A lysine projects from a helix of the phage gp6-like head-tail connector protein into a cluster of acidic side chains on an antibody Fv. Around it, the target presents an exposed isoleucine, several arginines and acidic loop residues.

Target sequence: MSDLLEDVSNFLDITWDMDIRERKKLSGIVERGKAYLEGKIGFCDFESETQEKELLLNYCMYARAGQVDEFIQNYKSEIISLQMRSFRRKAGGCDAKT

Starting antibody: VH: EVQLEQSGAELMKPGASVKISCKATGYTYEMLISEWIKQRPGHSLEWIGEIDIKSGSAYYNEKVKGKVTFTADASSNTAYMQLSSLTSEDSAVYYCARYYDSYEYWGQGTTLTVSS VL: DIELTQSPATLSVTPGDSVSLSCRASQSVEDDLHWYQQKSHESPRLLIKYASILASGIPSRFSGSGSGTDFTLSINSVETEDFGVYFCQQEDDSGDTFGGGTKLDIK

Structure prediction before any mutation:
């Protein structure tokens, strides 16, 4: 079970009980963020304290402010780094045999 | 696997009341919003409203105020919709659905027929 | 109240054709627009969420586009299993709305 929606709420400093409509809006932002990052990086772990989870949290902050284009500009190098890490993991999978 | 099971078809007389149930199995529990949708034969889908199964808070389409009441039992993950003062306009298939970021899971539908 | 207007009402095609279905909102819904398929005597099935995100298990021949008020569902190379009715749906603070549907029929 994922506590991701709670983590996003905490990151955004949402301290009140959200009503149904507010929760639906936030879950939509989270799912759009997940789809965006998975499309760029491939497999993402959003449940552990990973770099891709930190990217998702920041995506949600920018998206809530209507500034996804700014997120893309500001985090381009971090996204590229994760793309390269995924490639190295595939290429380096032989180490288990040495 | 998520499954939503609704109560069976109902044949009712005008003026009566009916209660339709929708039980979820296999559903993850962070966000428990049950949606209710009406579909008359040959017509589109009409949103009736929604209930937060945990809190019991409900929102209704303005057009159905006074007609519909939502309740829920969180321990059984079951939502209920009661329709009162039935008329022929209430004859339809009624769906429940579960919402996380969209209408991802739907019940099989409950057919209500109101006839004299 | 947001109205969703779908066109055409009915679209007759031969399997293998590519088609586009339109949904127009009476005011901007940004990208909060979803698409469902309903076959005869079945529950609706989610196809596309948030205008363009393909739902799990949906074939890649389905795609969605648009934002604001004008939205399109595209089916590349229609298959016999795709015939049925397609609905768009939006939600906002006042509630949810479904479009009137587009029936996709075999020619």

Numbering is sequential along each chain. All structures are computed, and every gain, loss or tie in binding is a computational judgment, not a measurement.

The central lysine is target Lys24, which forms salt bridges with heavy-chain Glu35, heavy-chain Glu50 and light-chain Asp96. The last two also reach target Arg21. Each step below edits the parent sequence, meaning the best design so far.

## Step 1: CDR-H3 and CDR-L2

Heavy-chain p.Asp101Asn with light-chain p.Tyr50Asp is computed to be negative for binding. Asn101 escapes the like charge of target Glu31 but stops packing on it and Ser27. Asp50 forms a salt bridge with target Arg32 but loses the tyrosine's contact with Gly28. The lost packing may outweigh the better charge pairing.

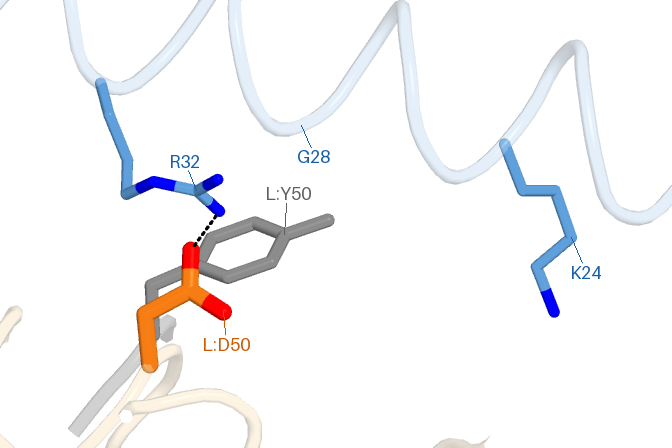
Light-chain p.Tyr50Asp, old side chain gray and new orange, with target Lys24, Gly28 and Arg32 in blue. These views use one predicted model apiece and draw its polar contacts as dashes; some don't hold up in repeat predictions, and the text doesn't count them.

## Step 2: CDR-H1

The binder with heavy-chain p.Glu30Lys and p.Met31Leu should bind about as avidly as the parent sequence. Lys30 removes a like-charge approach to target Asp3 without forming a steady contact, and position 31 has none before or after. Elsewhere, light-chain Asp31 loses its bridge to target Arg32.

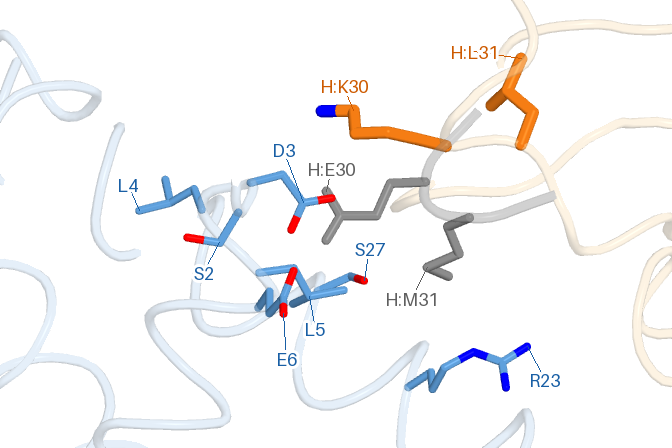
Heavy-chain p.Glu30Lys and p.Met31Leu with target Asp3, Glu6 and Arg23.

## Step 3: CDR-H1

Once heavy-chain p.Tyr29Ser and p.Glu30Leu are made, predicted binding is preserved. The small serine gives up the tyrosine's contact with target Met1, while leucine rests against target Asp3 in place of a like charge. These peripheral changes may cancel or simply matter little.

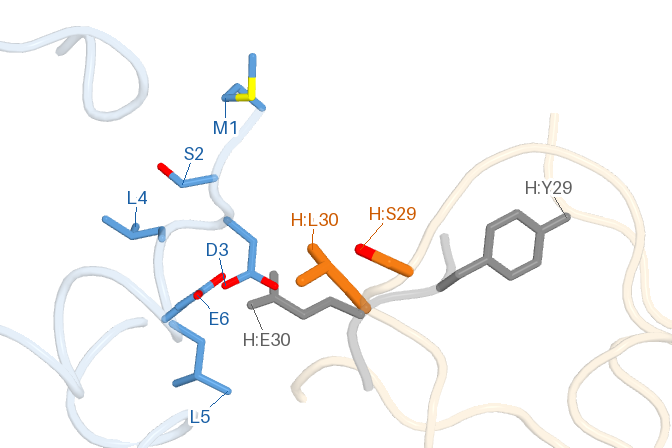
Heavy-chain p.Tyr29Ser and p.Glu30Leu with target Met1 and Asp3.

## Step 4: CDR-H2 and CDR-H3

Heavy-chain p.Glu50Asp with p.Asp101Tyr is flagged as probably neutral for affinity. Although shorter, Asp50 keeps the contact with target Ile20 and both bridges to Arg21 and Lys24. Tyr101 lies against target Ser27 and Val30 instead of Ser27 and Glu31, while neighboring heavy-chain Tyr100 loses its contacts there.

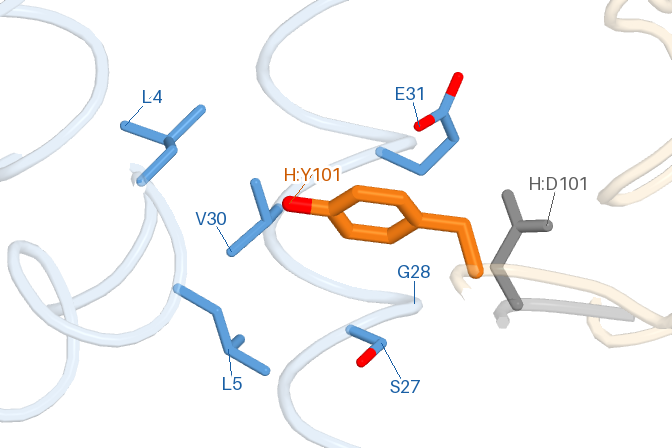
Heavy-chain p.Asp101Tyr with target Ser27, Val30 and Glu31.

## Step 5: CDR-H3 and CDR-L3

Heavy-chain p.Tyr99Pro with light-chain p.Asp93Asn leaves computed binding level. Proline gives up the ring's packing on target Lys24, which gains a bridge to light-chain Glu91, perhaps in compensation. Asn93 only grazes target Arg21 and Lys25, much as the aspartate grazes Arg21.

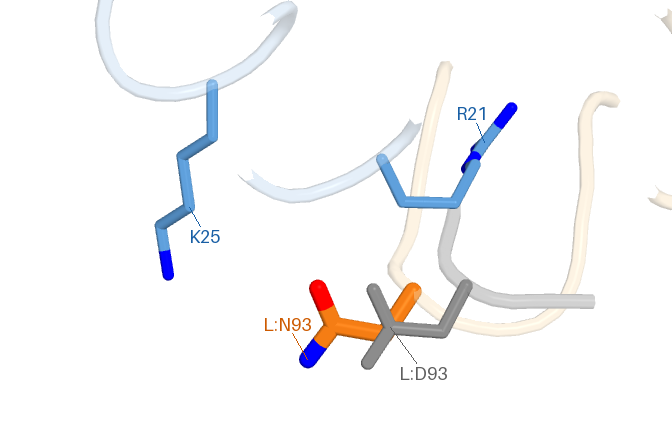
Light-chain p.Asp93Asn with target Arg21 and Lys25.

## Step 6: CDR-H2 and CDR-L2

With heavy-chain p.Tyr59Arg and light-chain p.Tyr50Lys, the binder should match the parent sequence. Arg59 moves from target Ile20 to Arg21, with its charge near Lys24. Lys50 replaces packing on target Gly28 and Arg32 with another like-charge approach. Target Arg21 also loses two bridges and gains one, so the contacts do not readily explain the tie.

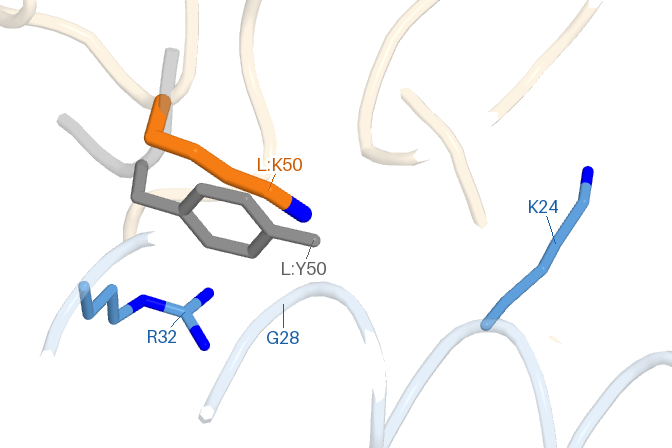
Light-chain p.Tyr50Lys with target Gly28 and Arg32.

## Step 7: CDR-H1 and CDR-L3

After heavy-chain p.Tyr29Leu and light-chain p.Asp93Tyr, the modelled interaction is about as strong as before. Leu29 loses target Met1, whereas the larger Tyr93 settles against target Arg21 and Glu22. Light-chain Glu30 and Asp32 gain bridges to target Lys25, but heavy-chain Tyr100 leaves Ser27 and Glu31, suggesting an even exchange.

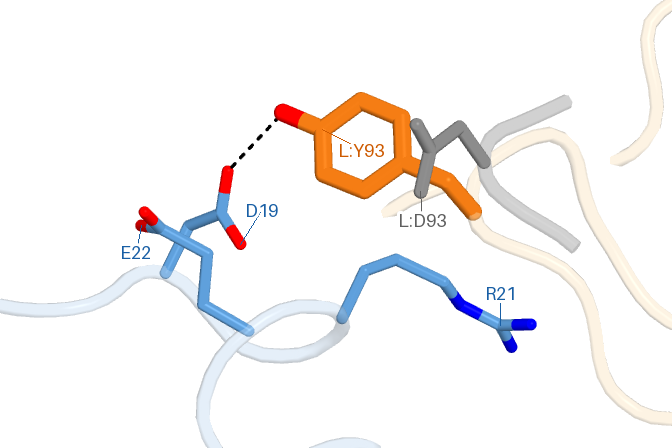
Light-chain p.Asp93Tyr with target Arg21 and Glu22.

## Step 8: CDR-H2 and CDR-L3

Heavy-chain p.Ser57Gln with light-chain p.Gly95Tyr signals a possible affinity gain. Where serine only brushes target Ile20, the longer glutamine lies against Asp19 and Ile20 and hydrogen-bonds to the Ile20 backbone. Heavy-chain Tyr59 adds a hydrogen bond to target Asp19. Tyr95, like the glycine, merely grazes target Arg21. Glutamine's reach is a plausible explanation, though neither edit is tested alone. Both enter the parent sequence.

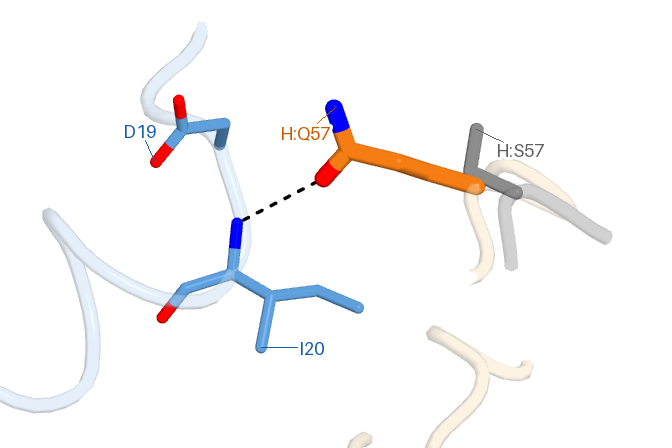
Heavy-chain p.Ser57Gln with target Asp19 and Ile20.

## Step 9: CDR-H1 and CDR-H3

Against the new parent sequence, heavy-chain p.Glu30Arg with p.Asp101Lys lowers computed binding. Both reverse a charge near a target acid, yet neither forms a salt bridge. Arg30 rests on target Asp3, and Lys101 retains only a glancing contact with Ser27 and Glu31. Heavy-chain Gln57 also stops packing on target Ile20. Opposite charges seem to offer little without suitable geometry.

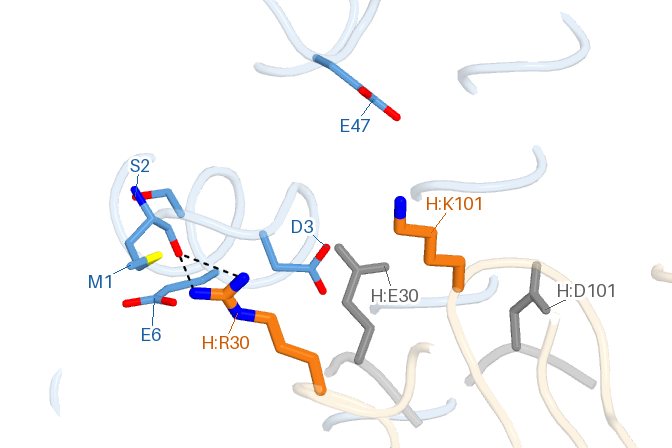
Heavy-chain p.Glu30Arg and p.Asp101Lys with target Asp3 and Glu6, the old binder laid onto the new pose.

## Step 10: CDR-H1 and CDR-H2

The binder with heavy-chain p.Glu35Trp and p.Ile51Trp should bind far less avidly than the parent sequence. Trp35 abolishes a bridge to target Lys24 and makes no steady contact in return. Position 51 remains marginal to target Ile20. Heavy-chain Ile33 and Gln57 lose packing too, so both the missing charge and the bulk of two indole rings may contribute.

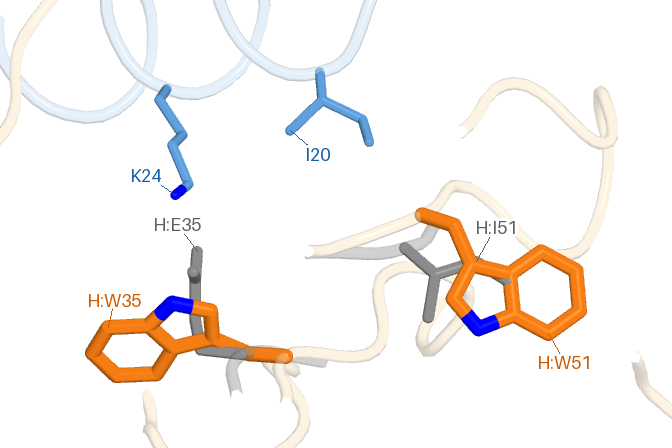
Heavy-chain p.Glu35Trp and p.Ile51Trp with target Ile20 and Lys24.

## Step 11: CDR-H3

Once heavy-chain p.Tyr100Lys and p.Asp101Ser are made, predicted binding holds steady. Lys100 gives up packing on target Leu5 and Ser27 and a backbone hydrogen bond to Ser27. Ser101 stays against target Glu31 without opposing its charge, which may offset those losses.

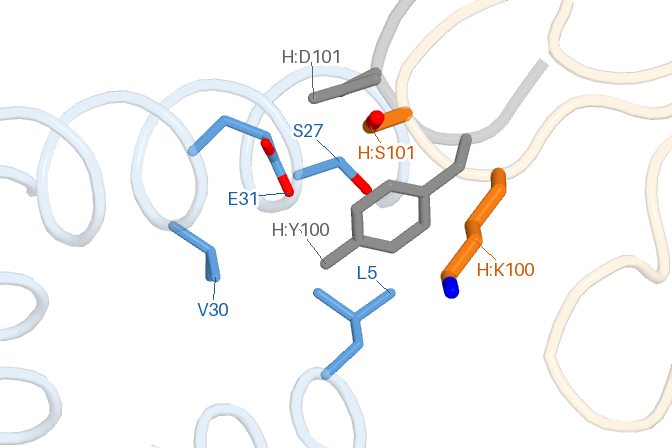
Heavy-chain p.Tyr100Lys and p.Asp101Ser with target Leu5, Ser27 and Glu31.

## Step 12: CDR-H1 and CDR-L3

Heavy-chain p.Leu32Arg with light-chain p.Asp92Gly points to a possible rise in affinity. Leucine scarcely reaches target Arg23, but arginine lies along it, despite their like charges, and bridges to target Asp17. Gly92 keeps the hydrogen bond to target Arg21, which uses the binder's backbone and needs no side chain. The new bridge may drive the gain, and both edits are carried forward.

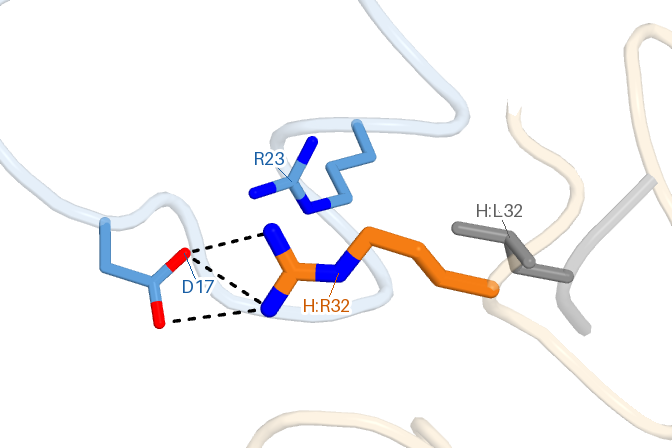
Heavy-chain p.Leu32Arg with target Asp17 and Arg23.

## Step 13: CDR-H1 and CDR-H2

Heavy-chain p.Tyr29His with p.Tyr59Leu is computed to be flat for binding. Histidine keeps the contact that Tyr29 now makes with target Asp3, and leucine covers target Ile20 and Arg21 as Tyr59 does. Neither contact appears to require tyrosine.

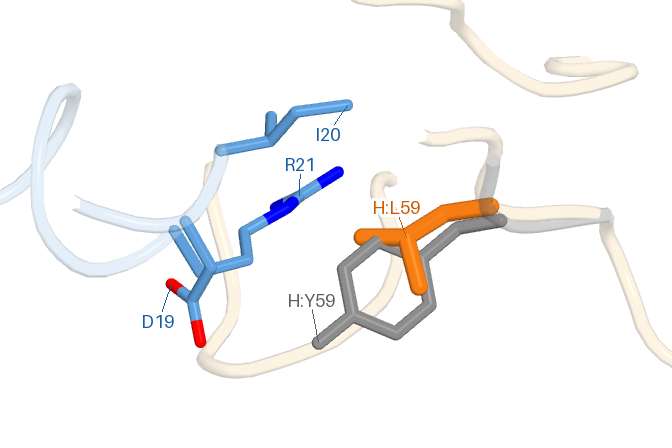
Heavy-chain p.Tyr59Leu with target Ile20 and Arg21.

## Step 14: CDR-H1 and CDR-L3

With heavy-chain p.Ile33Glu and light-chain p.Asp96Glu, the binder should hold the target about as well as the parent sequence does. Glu33 still touches target Ile20 and trades packing on Arg23 and Lys24 for a bridge to Arg23. The longer Glu96 retains both bridges to target Arg21 and Lys24. Heavy-chain Gln57 loses its hydrogen bond to target Ile20, possibly canceling any benefit.

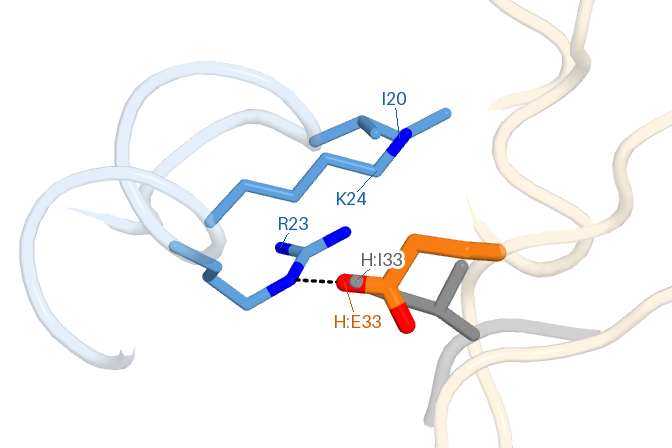
Heavy-chain p.Ile33Glu with target Ile20, Arg23 and Lys24.

## Step 15: CDR-H1 and CDR-H2

Once heavy-chain p.Glu35Asp and p.Asp52Val are made, the predicted interaction is severely undermined. The complex cannot be modelled reliably, so the new contacts are unknown. In the parent sequence, Glu35 bridges to target Lys24, while Asp52 rests on Ile20 and bridges to Arg23. Aspartate may be too short for the first role, and valine has no charge for the second.

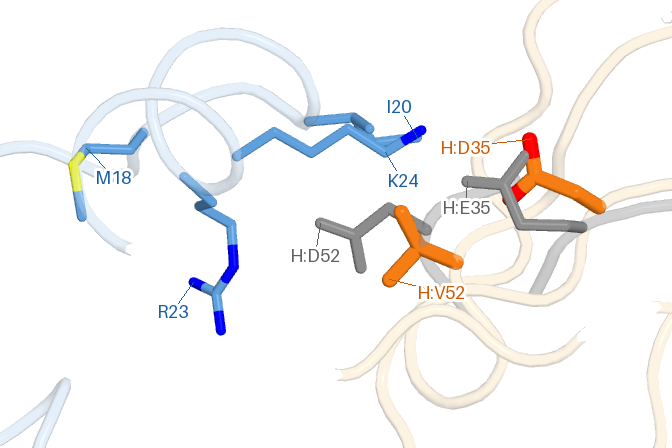
Heavy-chain p.Glu35Asp and p.Asp52Val with target Ile20, Arg23 and Lys24.

## Step 16: CDR-H2 and CDR-L2

Heavy-chain p.Ala58Thr with light-chain p.Ala55Thr probably leaves modelled affinity unchanged. Position 58 only skims target Ile20 with either residue, and position 55 makes no steady contact, so the added hydroxyl groups have little to engage.

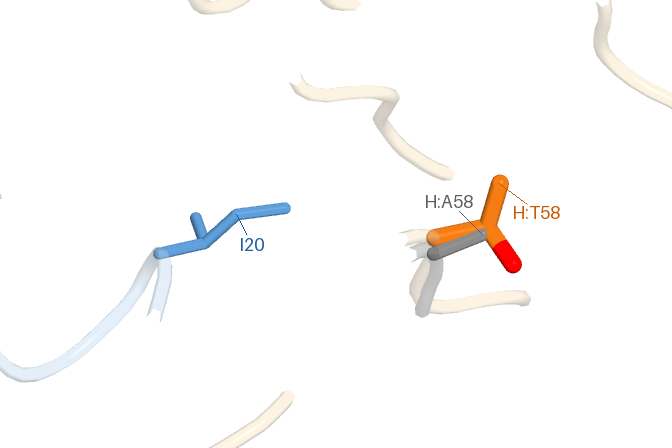
Heavy-chain p.Ala58Thr with target Ile20.

## Step 17: CDR-H3 and CDR-L1

Heavy-chain p.Tyr99Thr with light-chain p.Asp32Asn is computed to be positive for binding. Threonine gives up packing on target Lys24, and asparagine turns a salt bridge with target Arg32 into a hydrogen bond. Heavy-chain Asp101 shifts its packing from target Glu31 to Ser27. These contacts do not clearly explain the gain. Both edits join the parent sequence.

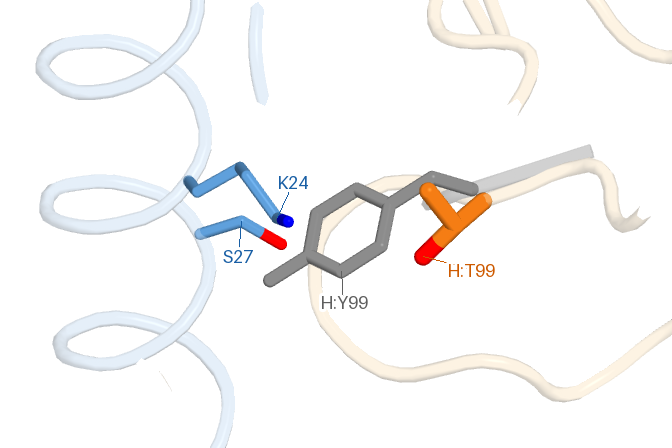
Heavy-chain p.Tyr99Thr with target Lys24 and Ser27.

## Step 18: CDR-H1 and CDR-H2

The binder with heavy-chain p.Arg32Asn and p.Ile51Val should bind less avidly than the parent sequence. The short, neutral Asn32 loses both the bridge to target Asp17 and the packing on Arg23. Val51, like isoleucine, hardly meets target Ile20. The result fits a useful role for arginine, although an effect of position 51 cannot be excluded.

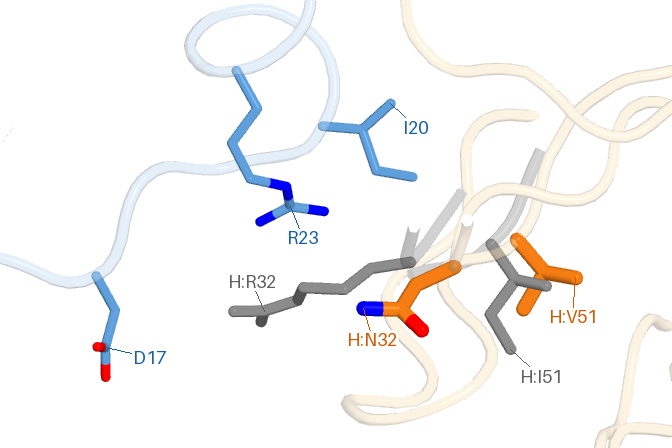
Heavy-chain p.Arg32Asn and p.Ile51Val with target Asp17, Ile20 and Arg23.

## The resulting design

The best design comes from step 17. It carries heavy-chain p.Leu32Arg, p.Ser57Gln and p.Tyr99Thr, and light-chain p.Asp32Asn, p.Asp92Gly and p.Gly95Tyr. Its interface is modelled with confidence, and it is predicted to bind far better than the starting antibody.

Final sequence: VH: EVQLEQSGAELMKPGASVKISCKATGYTYEMRISEWIKQRPGHSLEWIGEIDIKSGQAYYNEKVKGKVTFTADASSNTAYMQLSSLTSEDSAVYYCARTYDSYEYWGQGTTLTVSS VL: DIELTQSPATLSVTPGDSVSLSCRASQSVEDNLHWYQQKSHESPRLLIKYASILASGIPSRFSGSGSGTDFTLSINSVETEDFGVYFCQQEGDSYDTFGGGTKLDIK

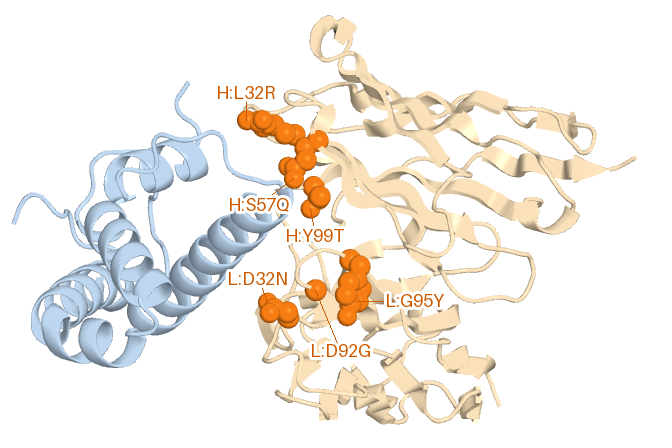
The whole final complex, with the target pale blue, the binder pale orange and side chains that differ from the start as orange spheres.

## What the target asks of a binder

The predictions favor acids facing target Arg21, Arg23 and Lys24, supplied by heavy-chain Glu35, Glu50 and Asp52 and light-chain Asp96. Either acidic side chain appears to serve at heavy-chain 50 and light-chain 96. Both large predicted losses involve replacing heavy-chain Glu35, although each includes a second edit.

Around this core, the models favor long side chains that reach specific partners: heavy-chain Arg32 for target Asp17, and heavy-chain Gln57 for Asp19 and the Ile20 backbone. Heavy-chain Ile33 and Tyr59 cover target Ile20, though both accept some substitutes. Target Arg32 is met by light-chain Asp31 and Asn32, with packing from light-chain Tyr50 and Ile53. Heavy-chain 29 and 99 appear not to need aromatic rings.

The predictions argue against disturbing heavy-chain Glu35 and Asp52 or shortening heavy-chain Arg32, and they suggest caution at heavy-chain Ile51, where both substitutions accompany losses. They also discourage editing by charge alone, since removing the like-charge approaches at heavy-chain 30 and 101 never yields a predicted gain.